Design review of a minibinder against a Capsulimonas AraC effector-binding domain

The target was an AraC effector-binding domain-containing protein from Capsulimonas.

Target sequence: MSIEIKIVPAMVFLVSTHEITIPEIAKIAGEVPWKMGVAAEEQSLAIDGPIQFLYDGADGTLDKIFTLRLALPLRERPAHEEDGPFVIYETPPFRCIATDYIGGMPGIQTGYQALKDKIGEQGLRPTWESREIYKHWVDYDSPENVTELQIGLD

Starting minibinder: MSEEFTREEVREIVRAIRNNNFMAVQDILRRNGGKYQKKIYEFRERVLEDPRLSAMSDDELVDMLEEILR

This is the structural model for those sequences.
């Protein structure tokens, strides 16, 4: 498993923001991205990659409320922002430690453990921000899935 | 159905819709240049809203979606 420290450039997203717990993710992930896809088409937004889940404040505790942003990356900031439940969201450059996890979601903790081990080994300072980029997706438990995991670094 | 989506690709989309699998649909669409996203998202909404459509076989939904994408 290859691990890289990098700076992800500034990005523009169409986002939906949620204050939820881990068990609540499945309902949000099953409904909201479809509505975001329709909205992006209606606004003629140029989607520029796979959907990302942007986590702020998640630590794996099942009853902890954290911020989840479902984020469709855009090629550019649109000239006009439409009213509605989804907003245009710009992120600054994001220093992170990253790896591609290959496998189904039940095994995803293996990828996070590898990142955490490297953080500890190198004395890095993680933030509370992380991102999952679903580069290739077959289904929840497919061994063919490719998910990029990013943990923010100070 | 044009050469932009084969019947097997349409079947993959139908299966992904059945499984409520947005990420799989997005992955298929990105492989094919992103065309017809609105029609496919709207087709999913029709299938969810109408129990008679949701009860159809995959082949029946494939036939319907192929006609929509024509």
């Amino acid at each position: 498993m290859s691990i890289e420290i990098k700076i992800v450039p500034a990005m523009v997203f169409l986002v939906s923001t949620h204050e939820i717990t881990i068990p609540e993710i499945a309902k949000i992930a099953g409904e909201v991205p479809w509505k975001m896809g329709v909205a992006a088409e209606e606004q003629s937004l140029a989607i520029d990659g796979p959907i990302q889940f942007l986590y702020d404040g998640a630590d794996g505790t099942l009853d902890k409320i954290f911020t989840l942003r479902l984020a469709l990356p855009l090629r550019e900031r649109p000239a006009h922002e439409e009213d509605g439940p989804f907003v245009i969201y710009e992120t600054p450059p994001f220093r992170c430690i990253a790896t591609d996890y290959i496998g189904g979601m039940p095994g995803i903790q293996t990828g996070y453990q590898a990142l955490k081990d490297k953080i500890g080994e190198q004395g890095l300072r993680p933030t509370w921000e992380s991102r999952e980029i679903y580069k290739h997706w077959v289904d929840y438990d497919s061994p063919e899935n490719v998910t990029e995991l990013q943990i923010g670094l100070d | 159905m044009s050469e932009e989506f084969t019947r097997e690709e349409v079947r993959e989309i139908v299966r992904a819709i059945r499984n409520n699998n947005f990420m799989a649909v997005q992955d298929i669409l990105r492989r094919n240049g992103g065309k017809y996203q609105k029609k496919i998202y709207e087709f999913r909404e029709r299938v969810l809203e109408d129990p008679r459509l949701s009860a159809m076989s995959d082949d029946e939904l494939v036939d319907m979606l192929e006609e929509i994408l024509r």

Every structure and effect reported here was predicted by computer, and none was measured.

The first variant introduced R44->D into the starting design, which served as the template, meaning the leading design against which a variant was compared. Binder R44, in helix 3, had rested against target W34. The modelled interface deteriorated sharply, and the binder could no longer be placed reliably. Arginine can lay its long, positively charged side chain over a tryptophan ring, which a short, acidic aspartate probably could not imitate.

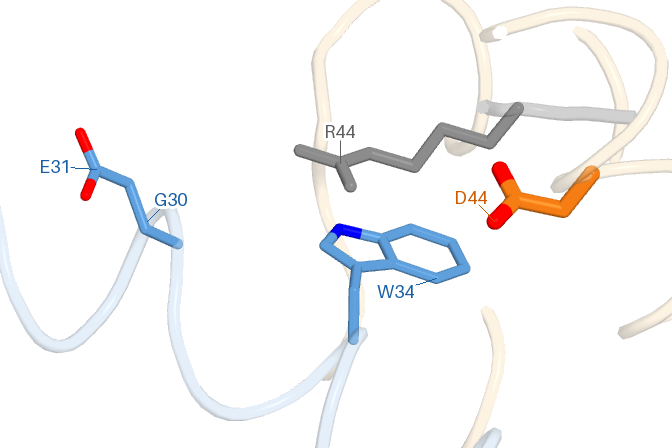
R44->D beside target G30, E31 and W34, with the old side chain gray, the new one orange and target residues blue. Dashes in these pictures mark polar contacts in a single prediction; a bond that most other predictions lack is treated as absent in the text.

F22->I altered a helix 2 residue of the binder that had nestled among target P33, W34, I51 and L72. The computed interface was about as good as before, and the template was kept. The binder shifted, bringing I22 against target G30, E31 and W34, while binder N20 lost its hydrogen bonds and binder Q26 reached target P33. The new arrangement seemed to compensate for the contacts given up.

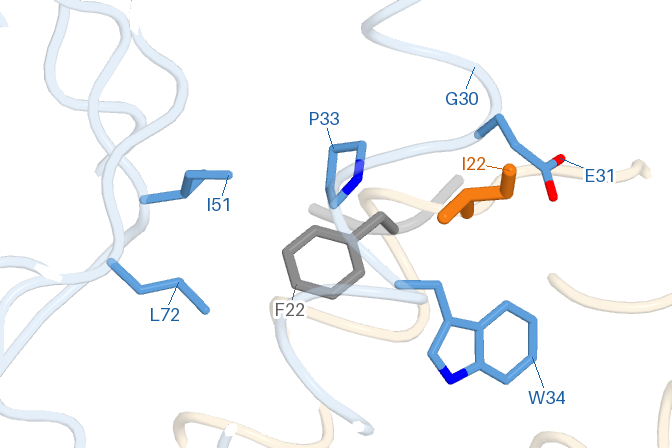
F22->I with target G30, E31, P33, W34, I51 and L72.

N20->W changed the loop before binder helix 2, where the asparagine had touched target G30 and hydrogen-bonded to its backbone and to target W34. The substitution was computed to be highly unfavorable. No dependable pose emerged, possibly because a bulky indole could not fit so close to the target helix or reproduce the amide's bonds.

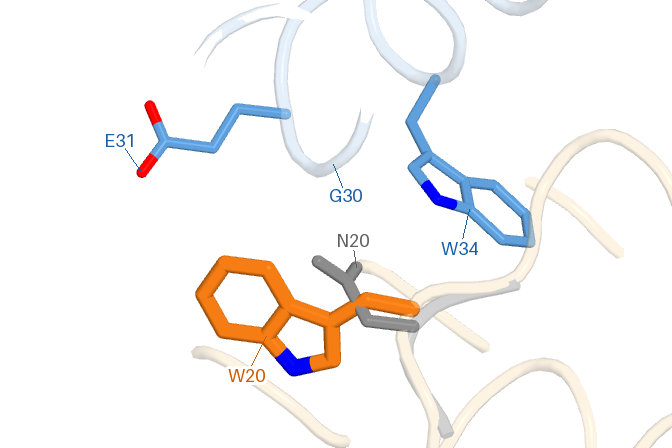
N20->W near target G30, E31 and W34.

R44->E put glutamate in place of the binder arginine lying on target W34. The modelled interface deteriorated, less severely than with aspartate, and the binding mode was again uncertain. Both acids removed the arginine's contact surface and reversed its charge near target E31, so lost packing, repulsion or both may have been responsible.

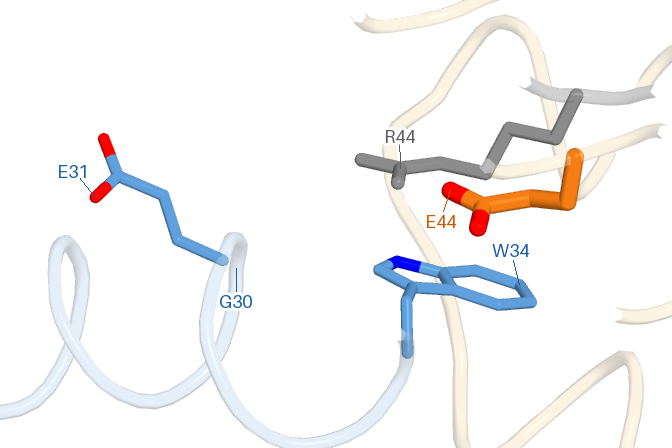
R44->E alongside target G30, E31 and W34.

In binder helix 2, D27->S replaced an aspartate that had leaned on target H136 and hydrogen-bonded to it. The predicted interface was essentially unchanged in quality, and serine was not adopted. S27 bonded instead to the backbone of target W137, suggesting that the link to the histidine was replaceable.

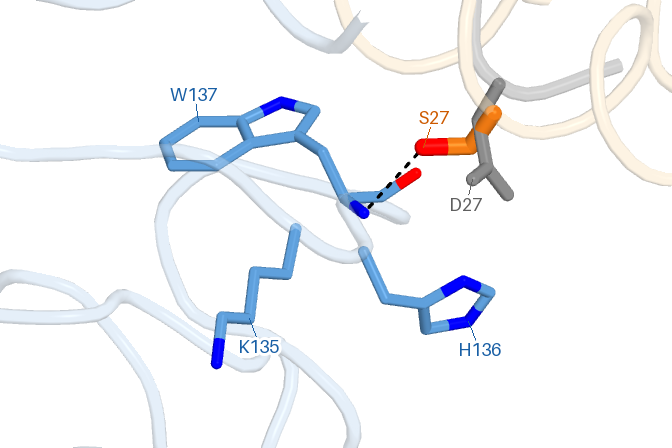
D27->S next to target K135, H136 and W137.

M23->K involved a binder helix 2 side chain surrounded by target I51, F53, Y134 and W137. A large deterioration of the modelled interface followed, with no trustworthy placement of the binder. Lysine resembles methionine in length and flexibility, but its charged tip was probably costly to bury among these hydrophobic and aromatic residues.

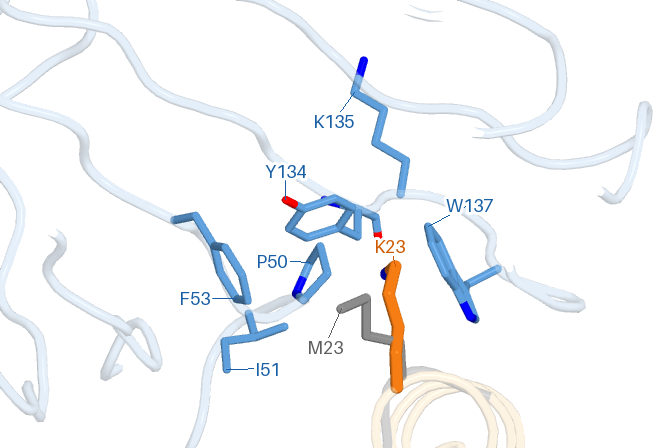
M23->K, laid onto the template's pose, with target P50, I51, F53, Y134, K135 and W137.

Farther along binder helix 2 came R30->Q, where the arginine had contacted target P50 and hydrogen-bonded to the backbone of target K135. This was computed to be roughly neutral, so the template stood. Q30 stayed against P50 and bonded to the backbone of target G49, which implied that the positive charge was dispensable.

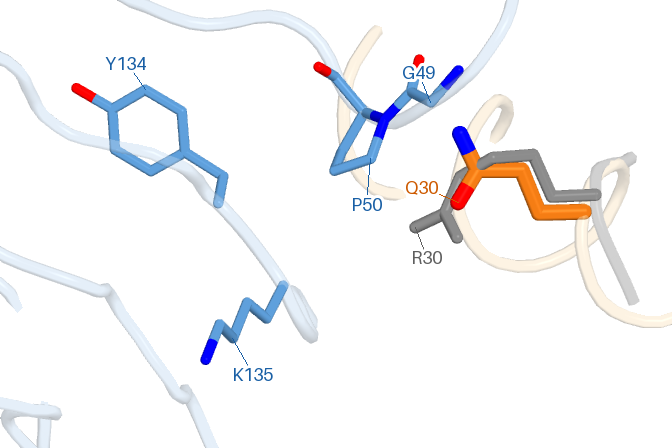
R30->Q with target G49, P50, Y134 and K135.

F22->L exchanged the binder ring that sat against target P33, W34, I51 and L72 for leucine. The result was computed to be strongly unfavorable, and the pose was left unresolved. Hydrophobicity alone evidently did not suffice, yet an aromatic ring was not essential either, since isoleucine had been tolerated. The contacts did not explain why the two isomers differed.

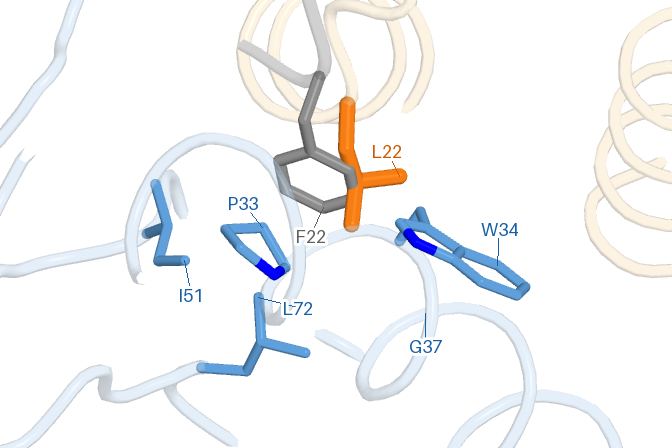
F22->L among target P33, W34, G37, I51 and L72.

With N20->F, phenylalanine replaced the binder asparagine that bonded to target W34 and the backbone of target G30. The modelled interface deteriorated, though less than with tryptophan, and no convincing pose was found. Together, the two aromatic variants suggested that this spot suited a compact polar side chain.

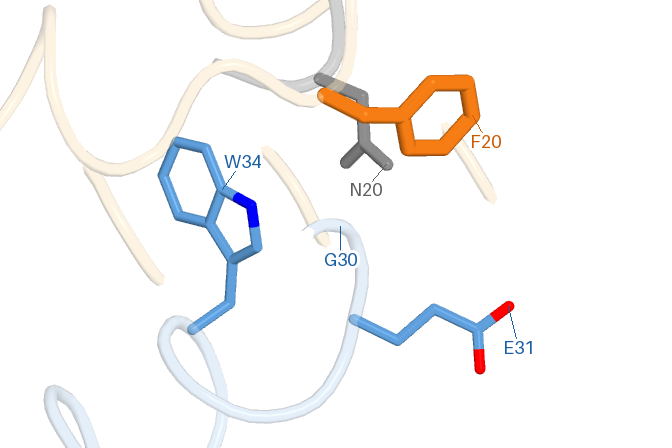
N20->F close to target G30, E31 and W34.

K38->E reversed the charge of a binder helix 3 residue that had only grazed target E41. The prediction was unfavorable and gave no reliable arrangement of the complex. Charges act beyond direct contact, so a glutamate near target E41 and E42 may have turned attraction into repulsion.

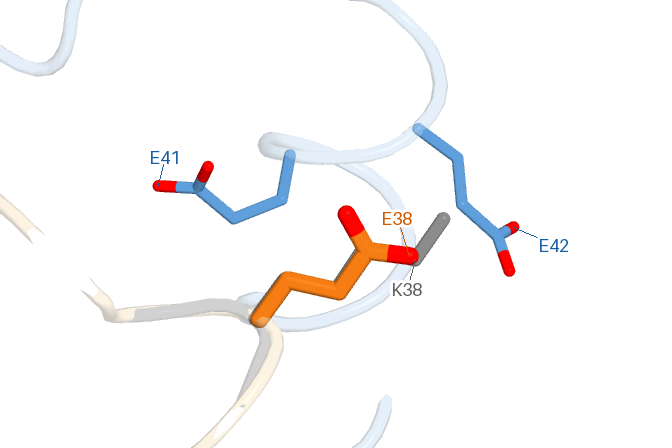
K38->E, overlaid on the template's pose, with target E41 and E42.

R30->F placed an aromatic ring where the binder's arginine had met target P50 and the backbone of target K135. The modelled interface improved greatly, and this variant became the template. F30 lay along target I47, D48, G49 and P50. Elsewhere, binder D27 gained a bond to the backbone of target W137, and binder Q37 traded its bond to target E41 for contact with target I47. Since glutamine had made little difference, the gain probably came from a flat nonpolar ring covering this loop, more than from removing the charge.

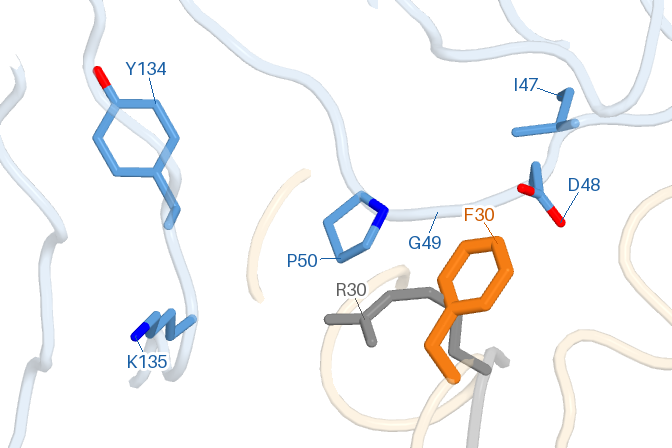
R30->F with target I47, D48, G49, P50, Y134 and K135.

On the F30 template, Q37->R lengthened a binder helix 3 side chain that now rested on target I47. The substitution was computed to be unfavorable. R37 kept that contact and formed a salt bridge with target E41, but binder F30 came away from target I47 and D48, and binder D27 lost its bond to target W137. The ion pair apparently did not repay the disturbance to its neighbors.

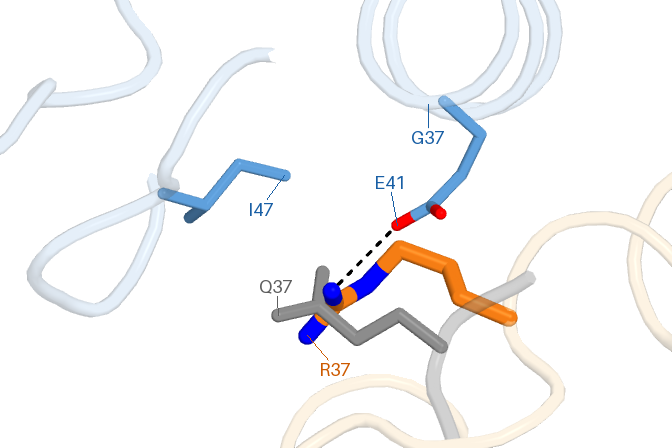
Q37->R with target G37, E41 and I47.

D27->G removed the binder side chain at a position that touched target H136 and hydrogen-bonded to both that residue and the backbone of target W137. The modelled interface improved by a wide margin, and the template now carried both F30 and G27. The glycine made no lasting contact itself. Instead the binder moved, bringing A16 and I17 of its helix 1 onto target W34, while binder V25 left that ring, binder N20 lost its bond to it and binder F22 left target I51. Removing the side chain may have freed the binder to settle differently. Serine had not helped, but it was tested before F30 was present, so the comparison was imperfect.

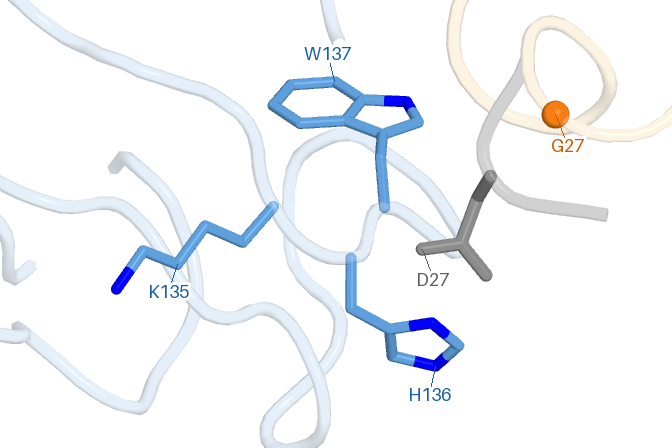
D27->G beside target K135, H136 and W137.

K35->P was made in the loop before binder helix 3, where the lysine had only brushed target E41. The modelled interface deteriorated. P35 was just as marginal a contact, but binder A16 and I17 left target W34, and binder N20 and V25 returned to it. Proline may have constrained the loop in a way that disfavored the template's pose, although the lost positive charge could also have mattered.

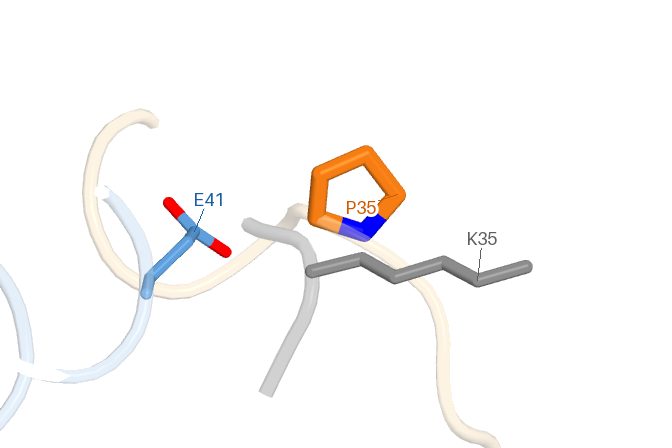
K35->P near target E41.

Q37->R was then tested on the template containing F30 and G27, in which the binder's glutamine lay against target G37 and E41, with a backbone hydrogen bond to the latter. Here it was computed to be very unfavorable. The salt bridge to target E41 formed again, but binder F30 lost target G37, and binder A16 and I17 lost target W34. On both templates, then, the arginine seemed to gain its ion pair at the expense of packing elsewhere.

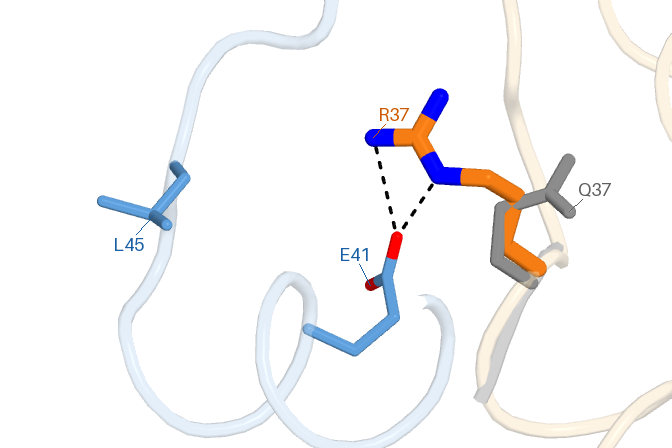
Q37->R, with the old binder laid onto the new pose, near target E41 and L45.

N21->D swapped amide for acid in the loop before binder helix 2, where the asparagine had hydrogen-bonded to target W137 and the backbone of target V138. The modelled interface deteriorated steeply. D21 still bonded to W137 and sat against it, but the V138 bond disappeared, as did the contacts of binder A16 and I17 with target W34. Aspartate cannot donate a hydrogen bond as the amide can, and its charge may have been unwelcome near target D139.

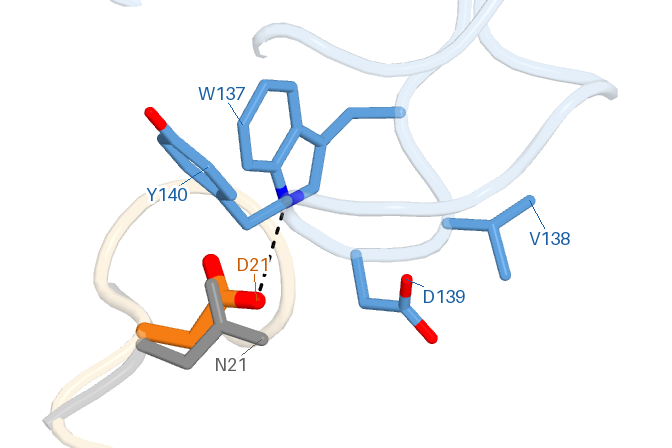
N21->D with target W137, V138, D139 and Y140.

The best design overall was R30->F + D27->G. Its interface was predicted with confidence and was far better than that of the starting design.

Final minibinder: MSEEFTREEVREIVRAIRNNNFMAVQGILFRNGGKYQKKIYEFRERVLEDPRLSAMSDDELVDMLEEILR

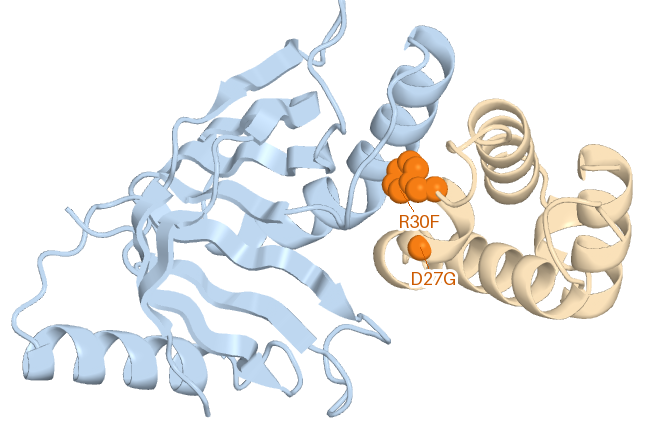
The whole final complex, with the target pale blue, the binder pale orange and the positions changed from the start shown as orange spheres.

The predictions favored a binder that surrounded target W34 and covered the nonpolar surface nearby. In the final model, binder A16, I17, F22, Y41 and R44 all met that tryptophan, and each unfavorable variant of the last template lost the A16 and I17 contacts. Binder position 30 did best with an aromatic ring, which ended up against target G37, I47 and L72. Position 23 favored methionine over lysine against target I51, Y134 and W137. Phenylalanine remained at position 22, where isoleucine was tolerated and leucine was not. At position 27, glycine was preferred to aspartate once F30 was present.

The favored polar contacts came from neutral amides. Binder N20 bonded to the backbone of target G30, and binder N21 to target W137 and the V138 backbone. Binder Q26, which was never varied, reached the backbones of target I51 and Y134, while binder Q37 lay against target E41. The predictions argued against acids at binder positions 21, 38 and 44, large aromatics at 20, lysine at 23 and proline at 35. They also disfavored arginine at 37, even though it formed a salt bridge.